# Nanobody mutations against a bacterial YdhG-like protein

The site on this bacterial YdhG-like domain-containing protein posed a mixed chemical problem. A binder had to cover a mostly helical surface where hydrophobic side chains lay close to charged ones, without stranding the charges away from water. All structures and outcomes here were computed from models of the interface, and none was measured.

Target: MAKNKTIPTKNSVADFLAGVADPGRRADCIRLAEIMTKETGYEPEMWGTAIVGFGSYDYKYESGHEGSAPLVAFSPRSNAISLYTSIESEEREQLREQLGKHKSGKGCIYISKLSDVNQPVLEKLIKASVKHLRKKYPAPGK

Starting nanobody: QVQLVESGGGLVQAEGSLRLSCLVSGDVVDVLFLGWYRQAPGKQREFVARIFGSGATQYADSVRGRFTISKDNSKKTLYLQMGSLQPEDTAVYYCRLGLGGDYWGQGTQVTVSS

The predicted pose of the binder on its target:
Amino acid sequence: MAKNKTIPTKNSVADFLAGVADPGRRADCIRLAEIMTKETGYEPEMWGTAIVGFGSYDYKYESGHEGSAPLVAFSPRSNAISLYTSIESEEREQLREQLGKHKSGKGCIYISKLSDVNQPVLEKLIKASVKHLRKKYPAPGK
Amino acid sequence: QVQLVESGGGLVQAEGSLRLSCLVSGDVVDVLFLGWYRQAPGKQREFVARIFGSGATQYADSVRGRFTISKDNSKKTLYLQMGSLQPEDTAVYYCRLGLGGDYWGQGTQVTVSS
Repeated sequence: MAKNKTIPTKNSVADFLAGVADPGRRADCIRLAEIMTKETGYEPEMWGTAIVGFGSYDYKYESGHEGSAPLVAFSPRSNAISLYTSIESEEREQLREQLGKHKSGKGCIYISKLSDVNQPVLEKLIKASVKHLRKKYPAPGK
Repeated sequence: QVQLVESGGGLVQAEGSLRLSCLVSGDVVDVLFLGWYRQAPGKQREFVARIFGSGATQYADSVRGRFTISKDNSKKTLYLQMGSLQPEDTAVYYCRLGLGGDYWGQGTQVTVSS
């Protein structure tokens, strides 16, 4: 079985976020980490070189390929912050529509700044994503 | 550069109280939270309580209503007030600083006798 190379690392989240040039985006990232830690109960960890992830789940595709992914995550970009909430459901889409100013891609939400976002809706979206993934992929030993 | 030193552990009878302290020294930047974790013999380390930079707090369900986390920024000290202690609270309690790397204290033993 091929192993997924995107797994948690021991690299410092603090060092990574310190490298975010825009002070406002850096502050937003710290605030996002607080929100995600509170809503998930997991501390932030680096996934690869650029993703700050919270919790994890193991998956296996029909092809036999397996790996791990964070339950929720974010990644600061040069002009935006990517949010990774990876459920596909009617509930998620309804919450996303109420989120405030953002752009959407496959499995990804892009925001310019956290102040553009309705924080209670973001919290609900994170909770819904975690609940869905935990139902589909229960934590090991639980 | 950052050190965390716990104190205040000891032996206490069930239904008793203890207050744990954690002295934070060094240059602390980009703190997400300060918190307490515990590890009982033969078990994995588990979350107990944390306090975020915003002042918000979070507790494990097993301690909600019995334990109170607080901090005194002038003394650079994190506290855990533990009340209504039970034998299942017996563990080594660790202070943790989040986001600032792998910062843990050495731990302080809490033993609750029945």

Numbering runs sequentially along each chain rather than by an antibody scheme, and all mutations are in the binder. Initially, binder L99 lay against target V13, A14 and I30, and binder F52 against target E34, T37 and K38. Binder Y37 and R96 made polar contacts with target E43.

## L32A, G53S and G98P

Together, L32A, G53S and G98P were a predicted improvement on the starting design and became the running best. S53 hydrogen-bonded to target R31 and E34, while binder S54 lost its bond to E34. A32 gave up leucine's packing on target A33, E34 and P44, and binder F33 moved from target E43 onto E34 and T37. P98 only grazed target A14. No single mutation could be credited.

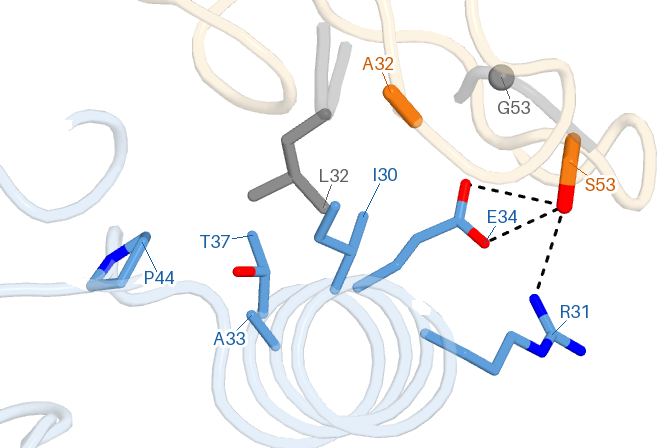
L32A and G53S near target R31, A33, E34 and P44, with old side chains gray, new ones orange and target residues blue. Dashes in these pictures mark polar contacts in a single prediction; only those that persist from model to model count as bonds in the text.

## G101I

With G101I, predicted affinity diminished versus the running best, and the mutation was dropped. Glycine had brushed target A14, whereas isoleucine packed on target N11. The pose shifted and binder R50 lost its salt bridge to target E43, which probably outweighed the new contact.

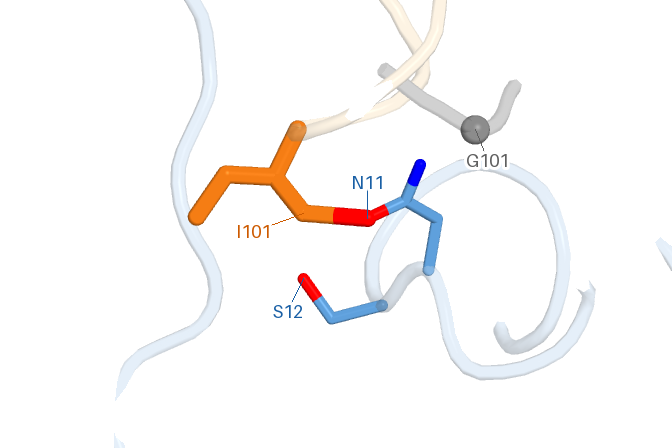
G101I near target N11 and S12, with the old binder laid onto the new pose.

## R50Y, R96S and L99S

Combining R50Y, R96S and L99S strongly disfavored modelled binding, so the running best stood. Both arginines had formed salt bridges with target E43, and L99 had covered target I30 and A33. With all three replaced, no reliable pose emerged, and their individual effects could not be separated.

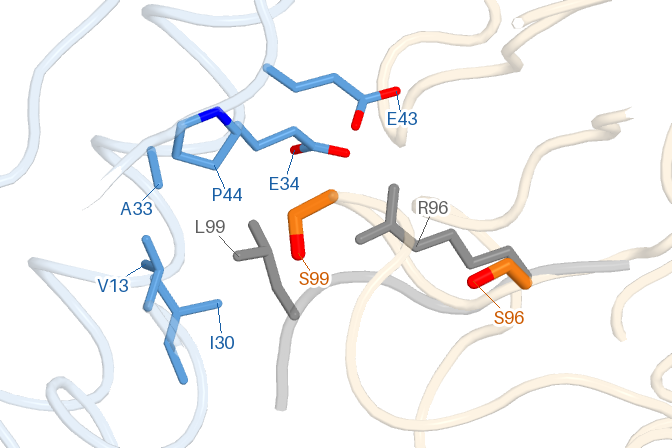
L99S and R96S near target I30, A33 and E43, with the variant laid onto the earlier pose.

## R96I

With R96I, the target was expected to be held much more weakly, and arginine stayed. Isoleucine made no lasting contact in place of the salt bridge to target E43. The binder shifted, costing R50 its packing on E43, while L99 gained backbone hydrogen bonds to target V13 and A14. The rearrangement may have mattered as much as the missing bridge.

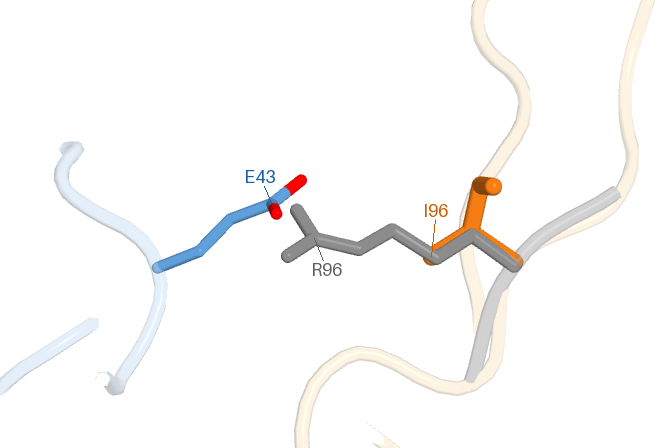
R96I near target E43, with the old binder laid onto the new pose.

## L99Y

L99Y was a large predicted regression from the running best and was discarded. Leucine in this CDR3 position had rested on target I30 and A33, but tyrosine yielded no dependable pose. Its long, hydroxyl-tipped ring probably fitted that hydrophobic patch poorly.

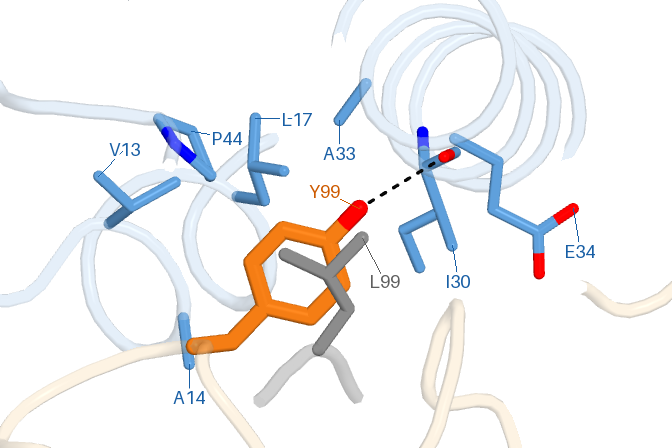
L99Y near target L17, I30, A33 and P44.

## S53I

Computed affinity fell with S53I, so serine was retained. Isoleucine kept the backbone hydrogen bond to target E34 and packed against it, but lost serine's side-chain bonds to target R31 and E34. These charged neighbors apparently preferred a hydroxyl to a hydrocarbon.

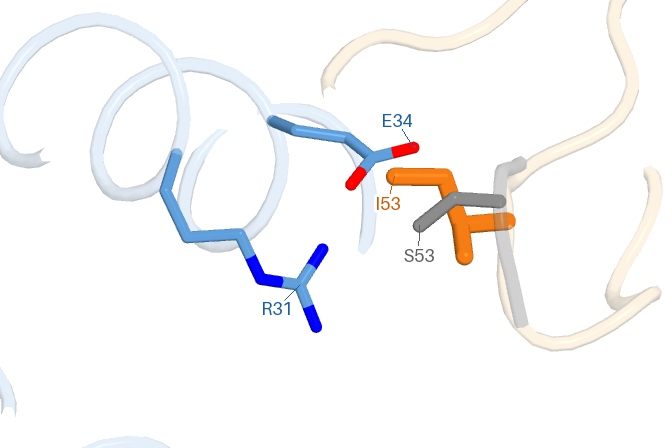
S53I near target R31 and E34.

## F33L, R50I and R96W

The set F33L, R50I and R96W weighed heavily against predicted binding and was not kept. It removed the ring lying on target E34 and T37 and both positive charges beside target E43. The binder could not be placed with confidence, and the cost could not be assigned to one mutation.

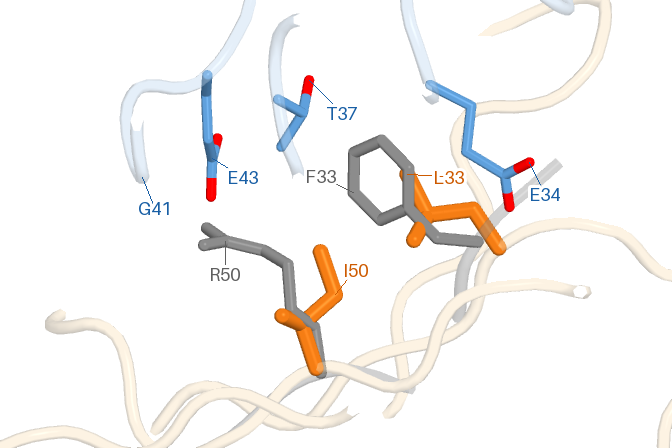
R50I and F33L near target E34, T37 and E43, with the variant laid onto the earlier pose.

## G100L

G100L was expected to hold the target more tightly and joined the running best. Glycine had made no consistent contact, whereas leucine reached target I30. It probably extended the hydrophobic cover provided by neighboring binder L99.

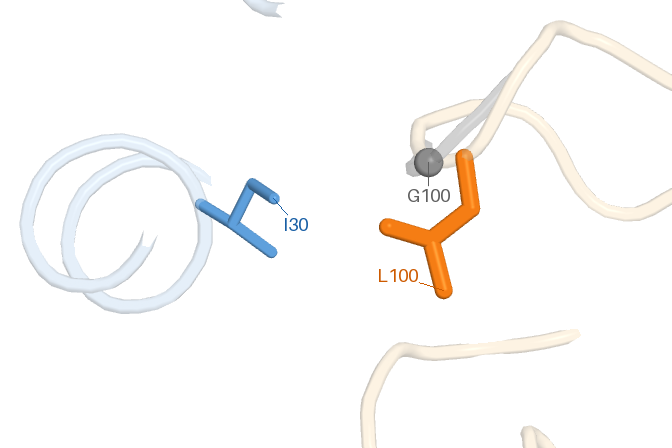
G100L near target I30.

## F33I

F33I in CDR1 was a large modelled step down from the running best, and phenylalanine stayed. F33 had packed on target E34 and T37 and made a backbone hydrogen bond to E34. Isoleucine kept only the E34 packing, and binder L99 came off target I30. The shorter, branched side chain seemed unable to span the same stretch of helix.

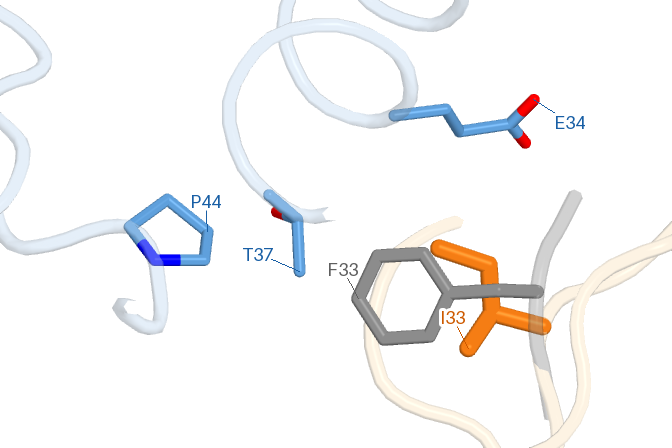
F33I near target E34, T37 and P44.

## R50Q

Predicted affinity dropped sharply with R50Q, which was set aside. Arginine had lain along target T37 and E43 and formed a salt bridge with the glutamate. Glutamine gave no trustworthy pose, suggesting that polarity could not replace arginine's charge and reach.

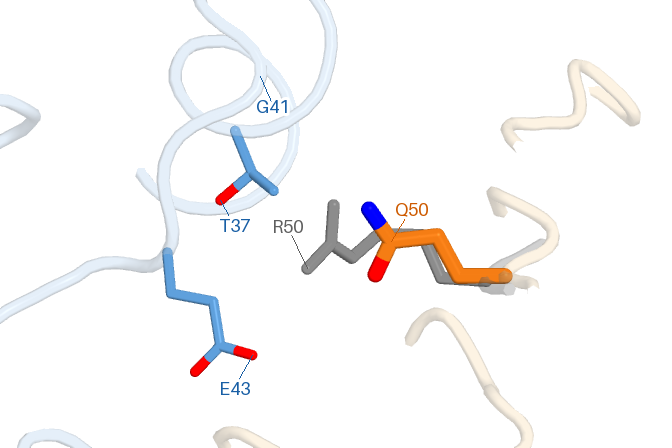
R50Q near target T37, G41 and E43.

## A32N

A32N disfavored computed binding, so alanine remained. Alanine had lightly touched target I30 and E34, and asparagine only skimmed E34. Next door, binder F33 lost its backbone hydrogen bond to E34, hinting that the larger residue disturbed how CDR1 sat.

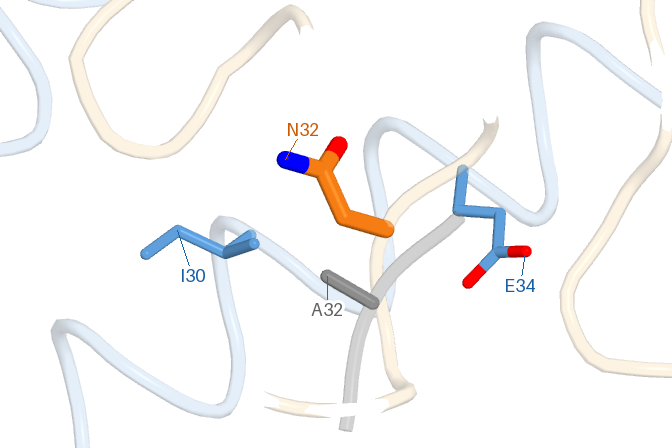
A32N near target I30 and E34.

## G101I alongside L100

On this background, G101I was predicted to tighten the hold on the target and entered the running best. Like glycine, isoleucine only brushed target A14, so the benefit appeared indirect: binder L99 reached target L17, and binder D102 packed on and hydrogen-bonded to target S12. Binder R96 lost its salt bridge to target E43, so that bridge was dispensable here.

The earlier G101I design had differed only in lacking L100. That neighbor may have changed how the loop accommodated isoleucine.

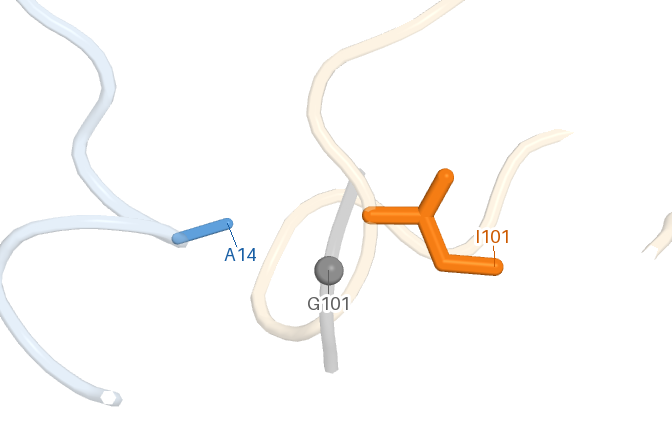
G101I near target A14.

## V28I, A32L and I101G

V28I, A32L and I101G together were a major predicted regression, and none was carried forward. The mutated positions made the same faint or absent contacts as before. Elsewhere, binder F33 lost its backbone bond to target E34, L99 left target L17, and D102 lost its bond to target S12, although R96 regained its bridge to target E43. These changes echoed A32N and reversed those of G101I, but no mutation was isolated.

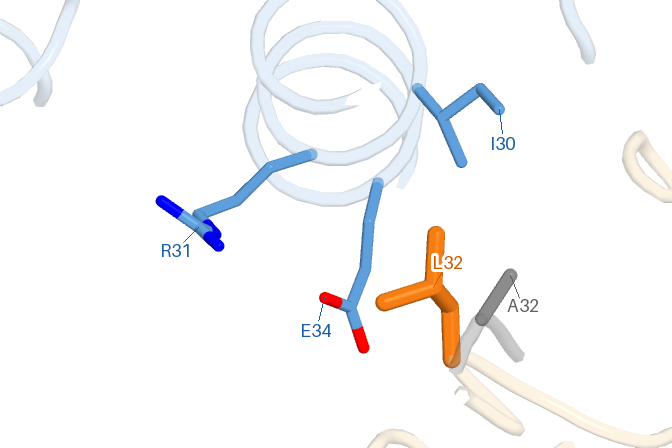
A32L near target I30, R31 and E34.

## F52W

Modelled affinity was greatly diminished by F52W, and the running best was unchanged. Tryptophan covered target E34, T37 and K38 as phenylalanine had. However, binder R50 lost its packing on T37, and binder A56 and Q58 lost their contacts with K38. The larger ring probably pushed its neighbors off the helix.

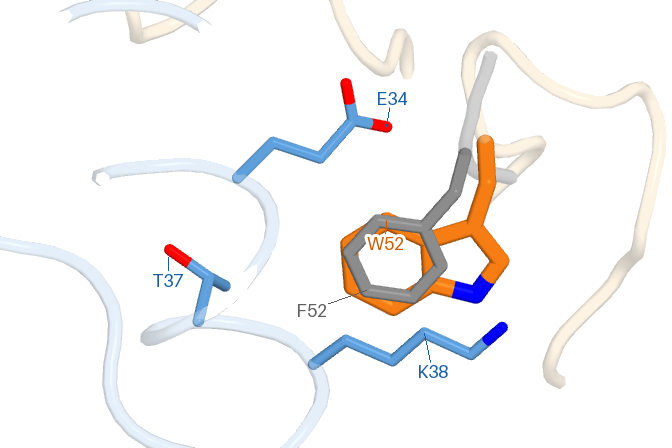
F52W near target E34, T37 and K38.

## L99Q

L99Q strongly disfavored predicted binding and was dropped. Leucine had by then contacted target L17, I30, A33, E34 and P44, of which glutamine kept only I30 and A33. New hydrogen bonds, from Q99 to the target I30 backbone and from binder S53 to target R31, apparently could not repay the lost hydrophobic packing.

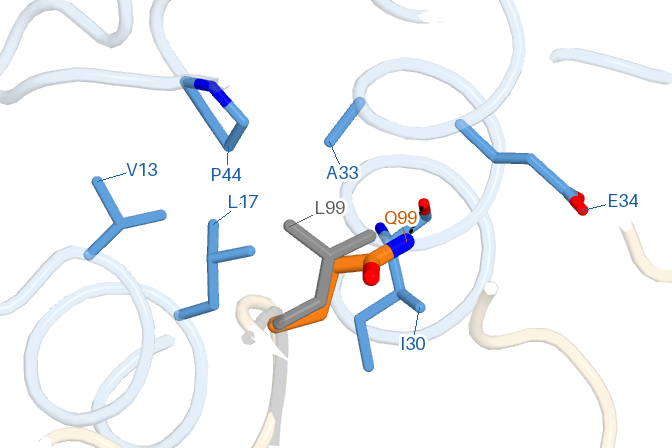
L99Q near target L17, I30, A33, E34 and P44.

## F52A

F52A was expected to loosen the hold on the target greatly, so phenylalanine stayed. Without the ring across target E34, T37 and K38, no convincing pose was found. Alanine was presumably too small to cover that surface, just as tryptophan had seemed too large.

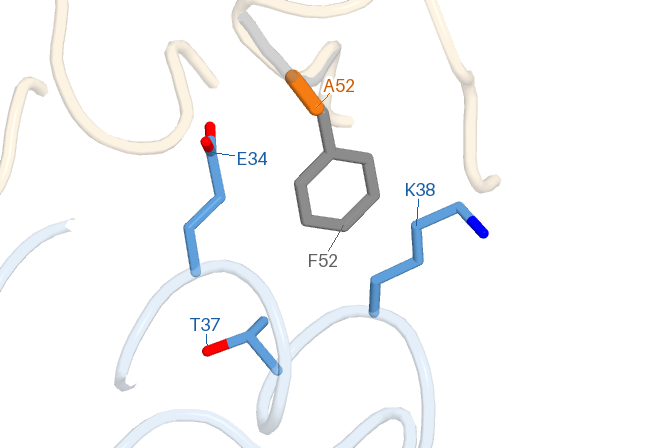
F52A near target E34, T37 and K38, with the variant laid onto the earlier pose.

## F33N, R50N and F52H

F33N, R50N and F52H together fell far below the running best in the prediction and were not adopted. Smaller polar residues replaced both rings on target E34 and T37 and the arginine paired with target E43. No reliable pose remained, consistent with the single mutations at these positions, though each one's share was unknown.

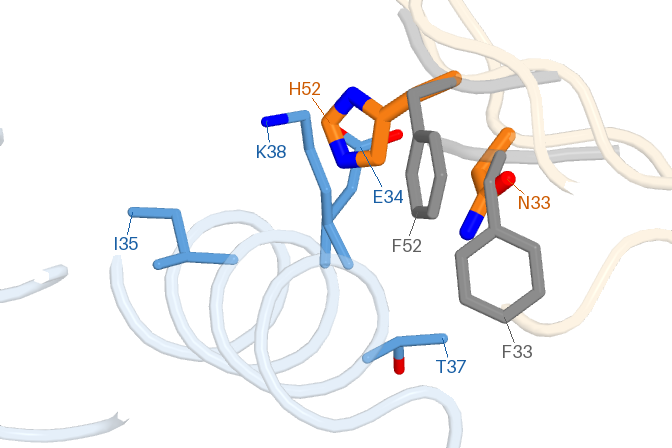
F52H and F33N near target E34, T37 and K38, with the variant laid onto the earlier pose.

## The final design

The best design overall carried L32A, G53S, G98P, G100L and G101I. It was predicted to bind far better than the start, with a confidently modelled interface.

Final nanobody: QVQLVESGGGLVQAEGSLRLSCLVSGDVVDVAFLGWYRQAPGKQREFVARIFSSGATQYADSVRGRFTISKDNSKKTLYLQMGSLQPEDTAVYYCRLPLLIDYWGQGTQVTVSS

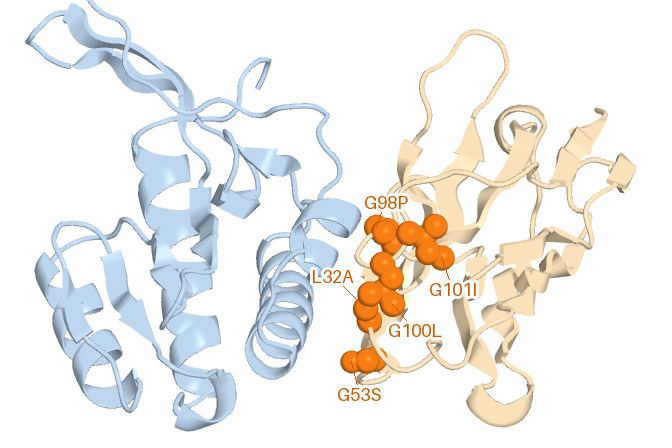
The whole final complex, with the target pale blue, the binder pale orange and side chains that differ from the start as orange spheres.

## What this target wanted from a binder

The predictions favored phenylalanine at binder positions 33 and 52, lying across the target helix at E34, T37 and K38. They favored arginine at 50, paired with target E43 and supported by binder Y37, and leucine at 99 on the patch formed by target L17, I30, A33 and P44. Around that core, they preferred a small residue at 32, a hydrogen-bonding serine at 53 and leucine at 100. Isoleucine at 101 helped only with L100 present. Arginine at 96 fared much better than isoleucine, even though its salt bridge was absent from the final model.

The same predictions argued against removing the charge at 50, enlarging or shrinking the ring at 52, replacing the ring at 33, or putting a polar or bulky aromatic residue at 99. A new contact was a poor trade when it came at the expense of this core.